Tuning a minibinder against a GLE1-annotated protein

The target was a Hyphomicrobiales protein annotated as nuclear export factor GLE1, possibly a single domain of it. The site spanned several beta strands and nearby loops, where a small hydrophobic patch lay among acidic and basic side chains.

Target sequence: MPRRRVGIAMAAYAAVAAIGGPAAAHVSLQPNEAVSGGYFQTALSVPHGCDGTATRAVRVKIPDGVLSVKPQMKPGWSIEIKTRKIEGEQPKLHGKTITETVDEVAWRGGPLPDAFYDTFGLVMKLPDAAGKTLSFPVVQECEKGVHRWIEIPAAGQAPDALKEPAPTLRLKPKAP

Starting minibinder, 63 residues: QQPLNDSDRIMAARYPEFFARFEAAEAQAGRGPAASEEYDRLFDEYLRRFQNDPEFRRELAQR

Predicted structure:
Amino acid sequence: MPRRRVGIAMAAYAAVAAIGGPAAAHVSLQPNEAVSGGYFQTALSVPHGCDGTATRAVRVKIPDGVLSVKPQMKPGWSIEIKTRKIEGEQPKLHGKTITETVDEVAWRGGPLPDAFYDTFGLVMKLPDAAGKTLSFPVVQECEKGVHRWIEIPAAGQAPDALKEPAPTLRLKPKAP
Amino acid sequence: QQPLNDSDRIMAARYPEFFARFEAAEAQAGRGPAASEEYDRLFDEYLRRFQNDPEFRRELAQR
Repeated sequence: MPRRRVGIAMAAYAAVAAIGGPAAAHVSLQPNEAVSGGYFQTALSVPHGCDGTATRAVRVKIPDGVLSVKPQMKPGWSIEIKTRKIEGEQPKLHGKTITETVDEVAWRGGPLPDAFYDTFGLVMKLPDAAGKTLSFPVVQECEKGVHRWIEIPAAGQAPDALKEPAPTLRLKPKAP
Repeated sequence: QQPLNDSDRIMAARYPEFFARFEAAEAQAGRGPAASEEYDRLFDEYLRRFQNDPEFRRELAQR
């Protein structure tokens, strides 16, 4: 009398390792979504250095339409703020015409060792442009090497295919 | 010797004289106000060329 074996079907489920690939290694804004037109606080998240060496500088270019930018003070880092003149129609804030805006912010110093992550805070006034995605190109300078987080996806290109994408901020509609 | 990232490789191929100046300024950045200002100016131009020359978008899309 043959003994019936219960076969355990080893369906090798592909445990999709939802390890999201390179996004965890990228400089990004956290948070990266905001209601358009309002004041907003975020930070650049820097999760590693360059080929194991420490970060010594983080520089961010501020996109057009973003106003009232202030970097967060950070012990051990000196901060440089560069402005540009606003060409064309000049916005008003609190009854004042705004003629210059922050163009770039740079933190220099640290170091930020590769084994640690850190954040570089920003407050800003966002443009009233719901549905728009703003890009904040970043240069990360290390003891050796550099990362240029400046790539922008082409129409139809998946953002996760980029090696060094610019950090983005998606503007959401105001609640009705 | 570190290999160039994709944007630097394309910049060096398309604008070799500019990229040489940019790379030299980057190496001197932080050595004083004049050196830092020169690097900042050249980085603004780097971004302008990257954003305004459609070949960057075309070449990066072909990777």

A script made each variant by mutating the best binder so far, here called the parent sequence. Every structure and outcome below is a computed view of the interface, and none was measured in a lab.

The first variant combined D6->N and S7->T in helix 1 with F22->I in helix 2. D6 had formed a salt bridge with target K163 near the like-charged E151, S7 had grazed target R148 and I150, and F22 had rested against R148. The variant came out far behind in the prediction, with no reliable placement on the target. Losing the salt bridge or the aromatic ring may have mattered, but the effects could not be separated.

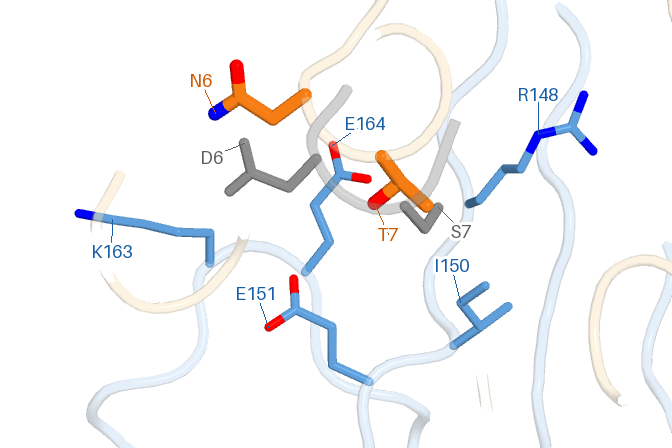
S7->T and D6->N near target R148, I150, E151, K163 and E164, with old side chains gray, new ones orange and target residues blue. Throughout, dashed lines are the polar contacts of just the one model drawn; the discussion ignores those that don't recur across predictions.

Next came N5->H in the opening loop, with F43->I and F50->I in helix 3. N5 had brushed target V146, R148 and E164, while F43 lay against target V139 and F50 against I150 and E151. Together they were predicted to be very harmful. No clear binding arrangement emerged, perhaps because shorter, branched isoleucines could not cover what the rings had, though no single mutation could be blamed.

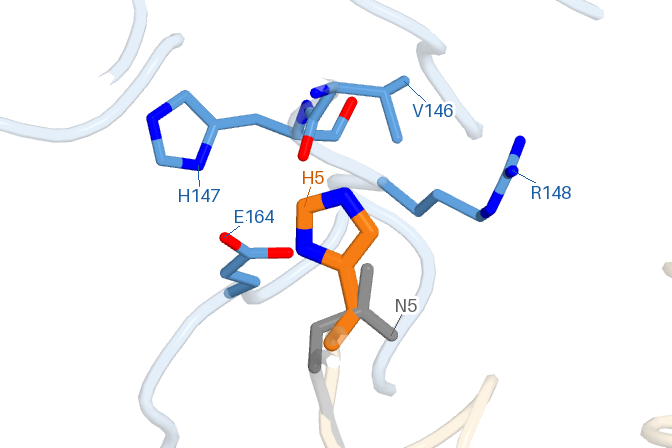
N5->H near target V146, H147, R148 and E164, with the designs overlaid.

F50->Y added a hydroxyl to the ring lying on target I150 and E151. It came out ahead in the prediction and became the parent sequence. Tyrosine kept that packing and hydrogen-bonded to the backbone of target I152, which probably helped anchor the ring. Elsewhere, binder S36 and the backbone of R63 gained hydrogen bonds to target E80 and K163, respectively, while binder D6 lost its contacts with E151 and K163.

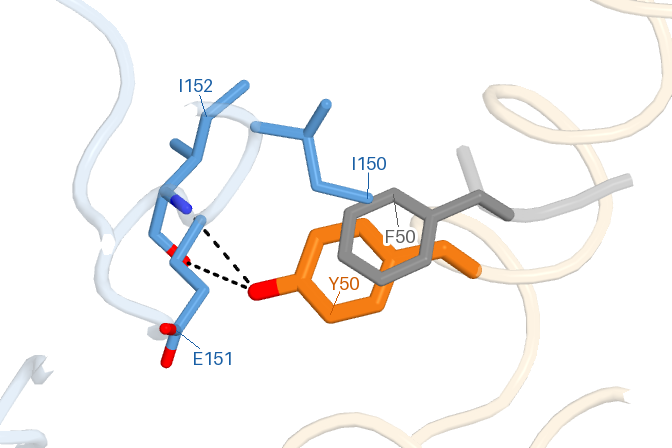
F50->Y beside target I150, E151 and I152.

N5->Y, D44->Y and L60->K were tried together. N5 had hydrogen-bonded to the backbone of target V146, D44 in helix 3 had paired with target K61, and L60 in helix 4 had leaned on target E151. The prediction put this variant far behind and could not dock it convincingly. Bulky tyrosines or the loss of leucine packing were possible causes.

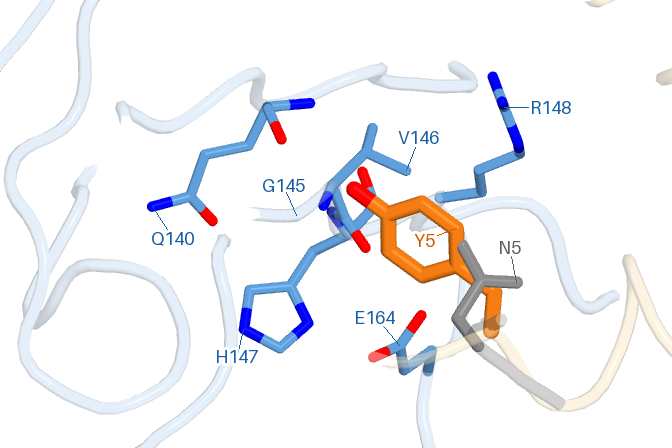
N5->Y near target G145, V146, H147 and R148, with the designs overlaid.

R31->Q removed a charge from a helix 2 position with no lasting target contact. It was predicted to be harmless, and the parent sequence stayed. Glutamine made no steady contact either, which likely explained the indifference.

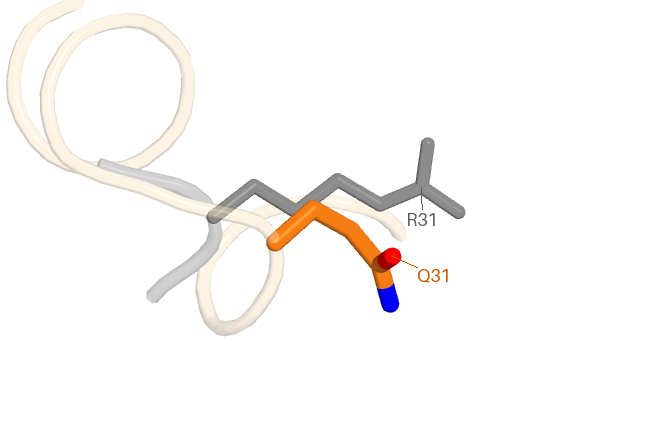
R31->Q, with no target residue close enough to draw.

L47->F changed a helix 3 leucine nestled against target K61, P137 and I150. The variant fell far behind in the prediction. Phenylalanine still touched P137 and I150 and reached target I152, but left K61. Since both side chains are hydrophobic, the trouble was probably shape, with a broad, rigid ring fitting less well than leucine.

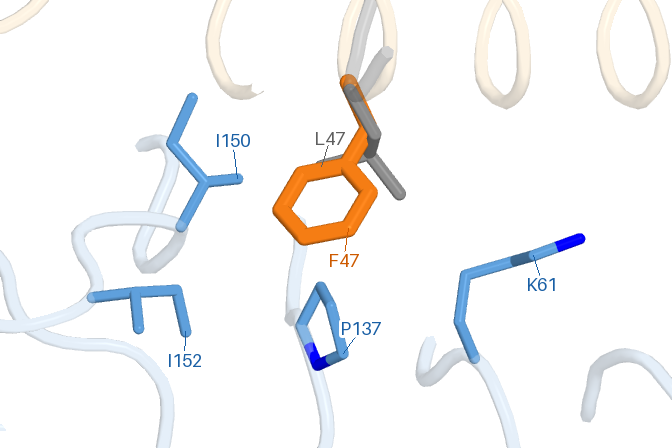
L47->F among target K61, P137, I150 and I152.

In helix 4, R57->L replaced an arginine that hydrogen-bonded to the backbone of target I152. This was predicted to be very harmful, leaving the binder's position uncertain. Leucine's side chain cannot donate a hydrogen bond, so a useful tie to this target loop was probably lost.

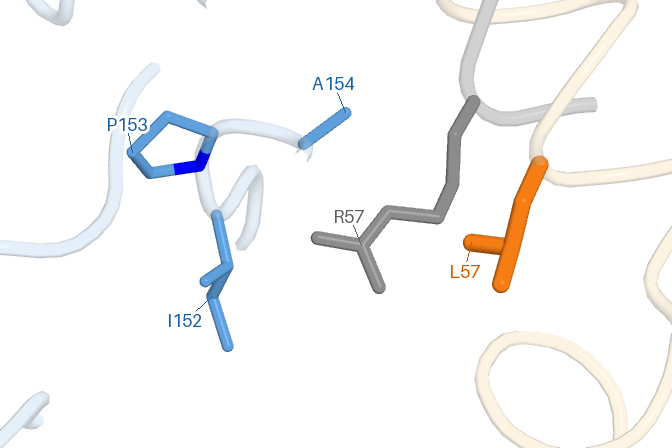
R57->L near target I152, P153 and A154.

D44->G removed a side chain that formed a salt bridge with target K61 but also sat near the acidic D103 and E104. The prediction came out about level, and the mutation was not kept. Glycine only grazed K61. The aspartate's attraction and repulsion may have roughly cancelled.

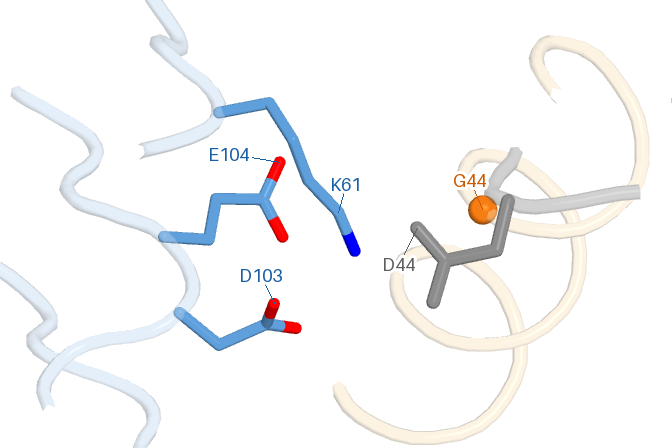
D44->G near target K61, D103 and E104.

Another variant joined E26->D, F43->W and Y50->F. E26 in helix 2 had paired with target R148 close to the acidic E141, F43 had touched target V139, and Y50 had held its bond to the target I152 backbone. The set was predicted to make little difference and was not carried forward. D26 lost the salt bridge and F50 the hydrogen bond, while W43 spread across target V139, R148 and I150. The larger ring may have offset those losses, but it was not tested alone.

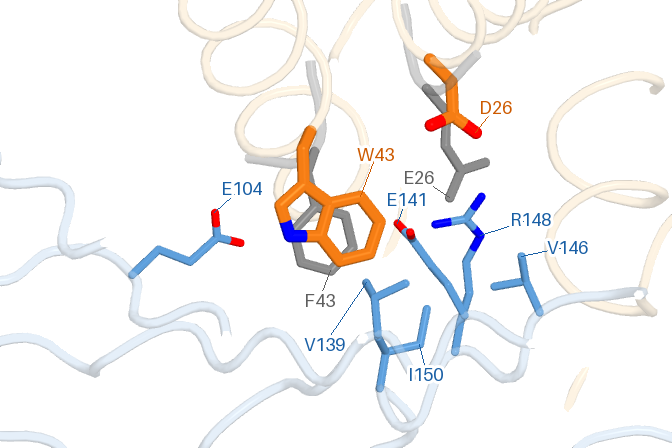
F43->W and E26->D near target V139, E141, R148 and I150.

Y46->Q altered a helix 3 ring lying against target R148 and I150. It came out far behind, with no dependable bound structure in the prediction. An aromatic face can cover both an arginine and a hydrophobic neighbor, a job that flexible, polar glutamine probably could not do.

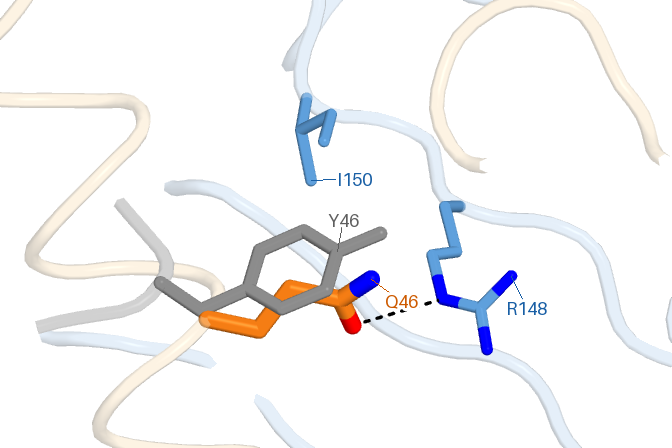
Y46->Q beside target R148 and I150.

D40->S changed a helix 3 aspartate that formed a salt bridge with target R59 while pressing against K82 and the like-charged E104. The mutation was predicted to be helpful and joined the parent sequence. Serine hydrogen-bonded to both K82 and E104, and binder E37 settled against K82. A small, neutral hydroxyl likely suited these mixed charges, turning a repelling neighbor into a partner.

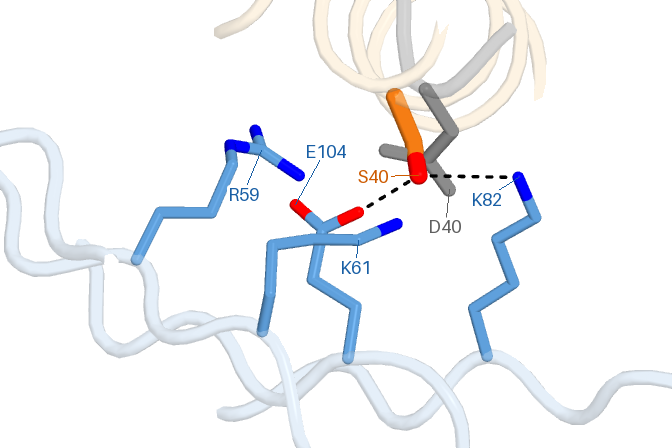
D40->S among target R59, K61, K82 and E104.

G30->R put a long side chain late in helix 2, where glycine had only skimmed target R108. The variant was about even in the prediction and was set aside. Arginine formed a salt bridge with target E141, but binder E37, S40 and D44 each lost an interaction with target K82, possibly cancelling the gain.

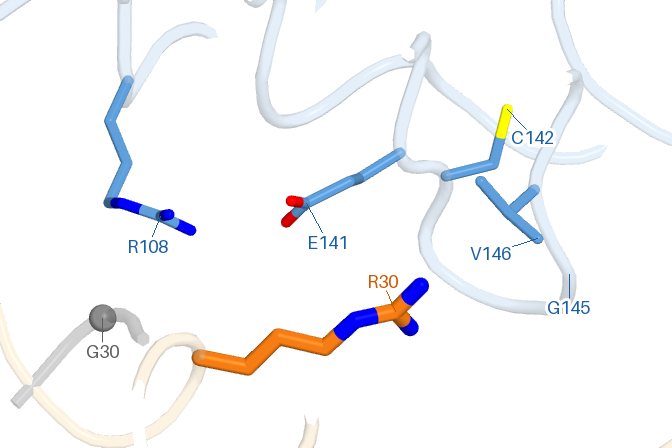
G30->R near target R108, E141 and C142.

E26->Q neutralized the glutamate that paired with target R148 and lay against E141. It was predicted to be harmless, leaving the parent sequence unchanged. Glutamine hydrogen-bonded to R148, and binder Y39 gained a hydrogen bond to E141. A polar contact without the repulsion apparently served about as well as the salt bridge.

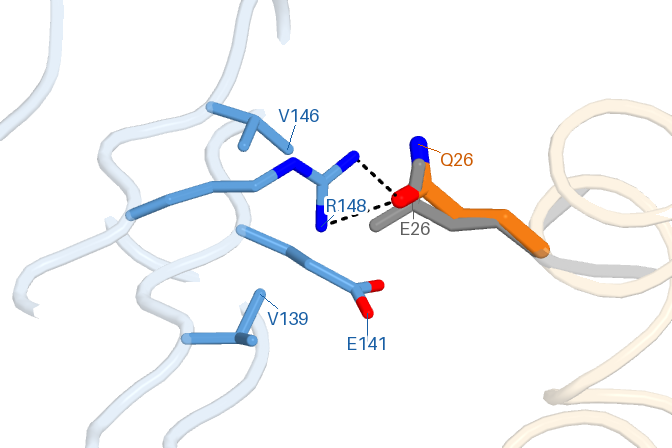
E26->Q near target V139, E141, V146 and R148.

E26->L made the same position, between target E141 and R148, hydrophobic. The prediction placed it far behind. Leucine touched E141 but no longer engaged R148. Because the D26 variant had also lost the salt bridge and held level, albeit with other mutations, the likelier problem was a nonpolar group among charges.

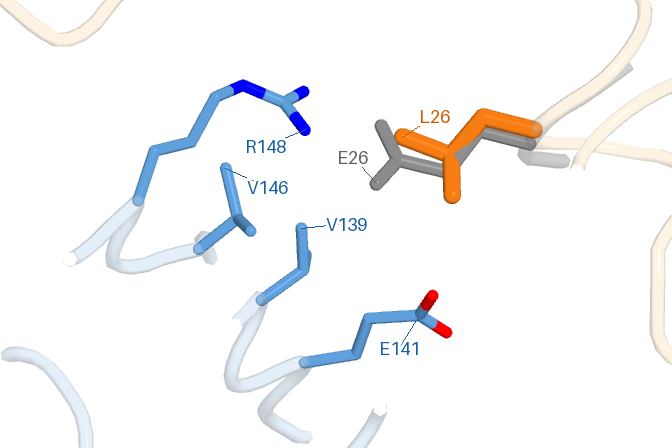
E26->L near target V139, E141, V146 and R148.

Early in helix 3, S36->D replaced a serine that hydrogen-bonded to target E80. The predicted result was about the same, and serine stayed. Aspartate rested against E80 despite their like charges, while binder D44 no longer sat close to target E104. These contacts did not clearly explain the tolerance.

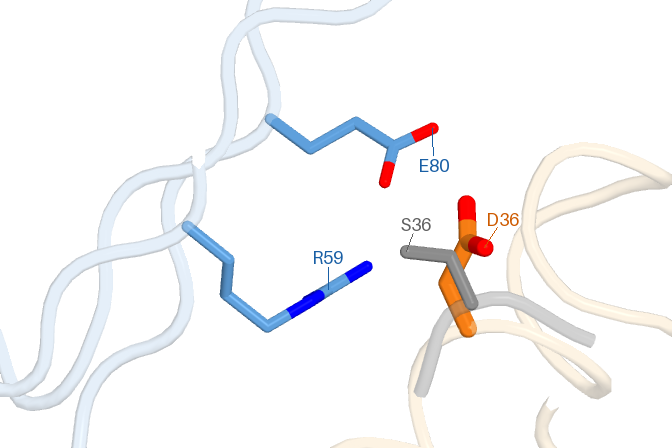
S36->D near target R59 and E80.

N5->T, G30->R and G32->S came as a set. N5 had bonded to the backbone of target V146, G30 had skimmed target R108, and G32, in the loop after helix 2, had no steady contact. This variant came out ahead in the prediction and became the parent sequence. T5 packed against V146, R30 hydrogen-bonded to the backbone of target C142, and S32 made no lasting contact. Binder P33 also met R108, and binder R57 bonded to the backbone of target P153, though some contacts with target K82 and R148 were lost. Since G30->R alone had been neutral, the gain probably involved the loop mutations, with or without the arginine.

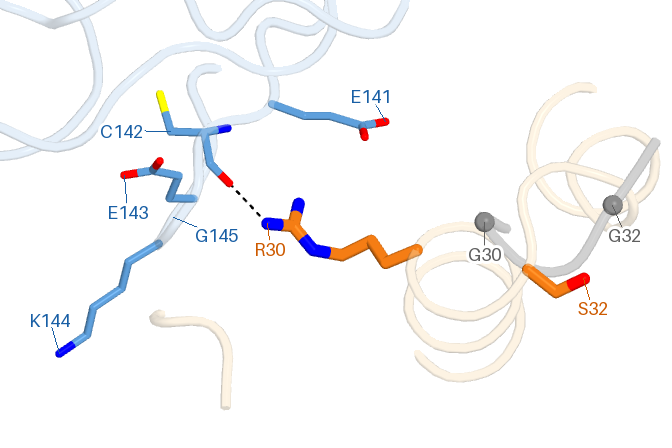
G30->R and G32->S near target E141, C142 and E143, with the designs overlaid.

That variant was the best overall, far ahead of the start and with a confidently predicted interface. It carried N5->T, G30->R, G32->S, D40->S and F50->Y.

Final sequence: QQPLTDSDRIMAARYPEFFARFEAAEAQARRSPAASEEYSRLFDEYLRRYQNDPEFRRELAQR

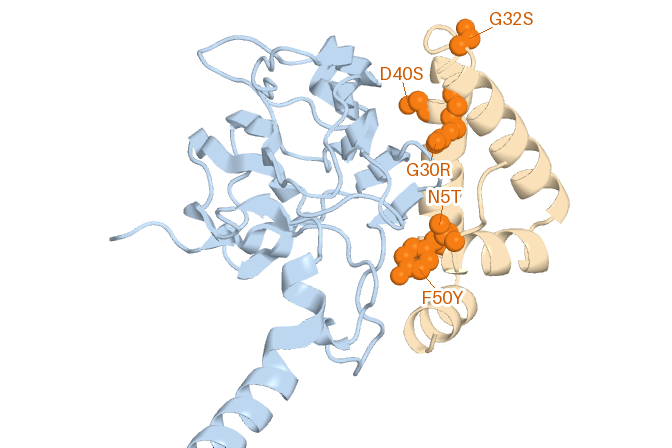
The final complex, with the target pale blue, the binder pale orange and side chains that differ from the start as orange spheres.

The predictions favored a binder whose helix 3 covered target P137, V139, R148 and I150, with aromatic rings at binder positions 43 and 46 and leucine at 47. They also favored hydrogen bonds from binder Y50 and R57 to the target backbone at I152 and P153. Among the target's charges, they preferred a polar residue such as glutamate or glutamine at binder position 26 and a small, neutral serine at 40. Binder T5, R30 and S32 were favored as a group, while positions 31, 36 and 44 tolerated the single mutations tried. The changes to avoid, by these predictions, were phenylalanine at 47, glutamine in place of the ring at 46, and leucine in place of the polar side chains at 26 and 57.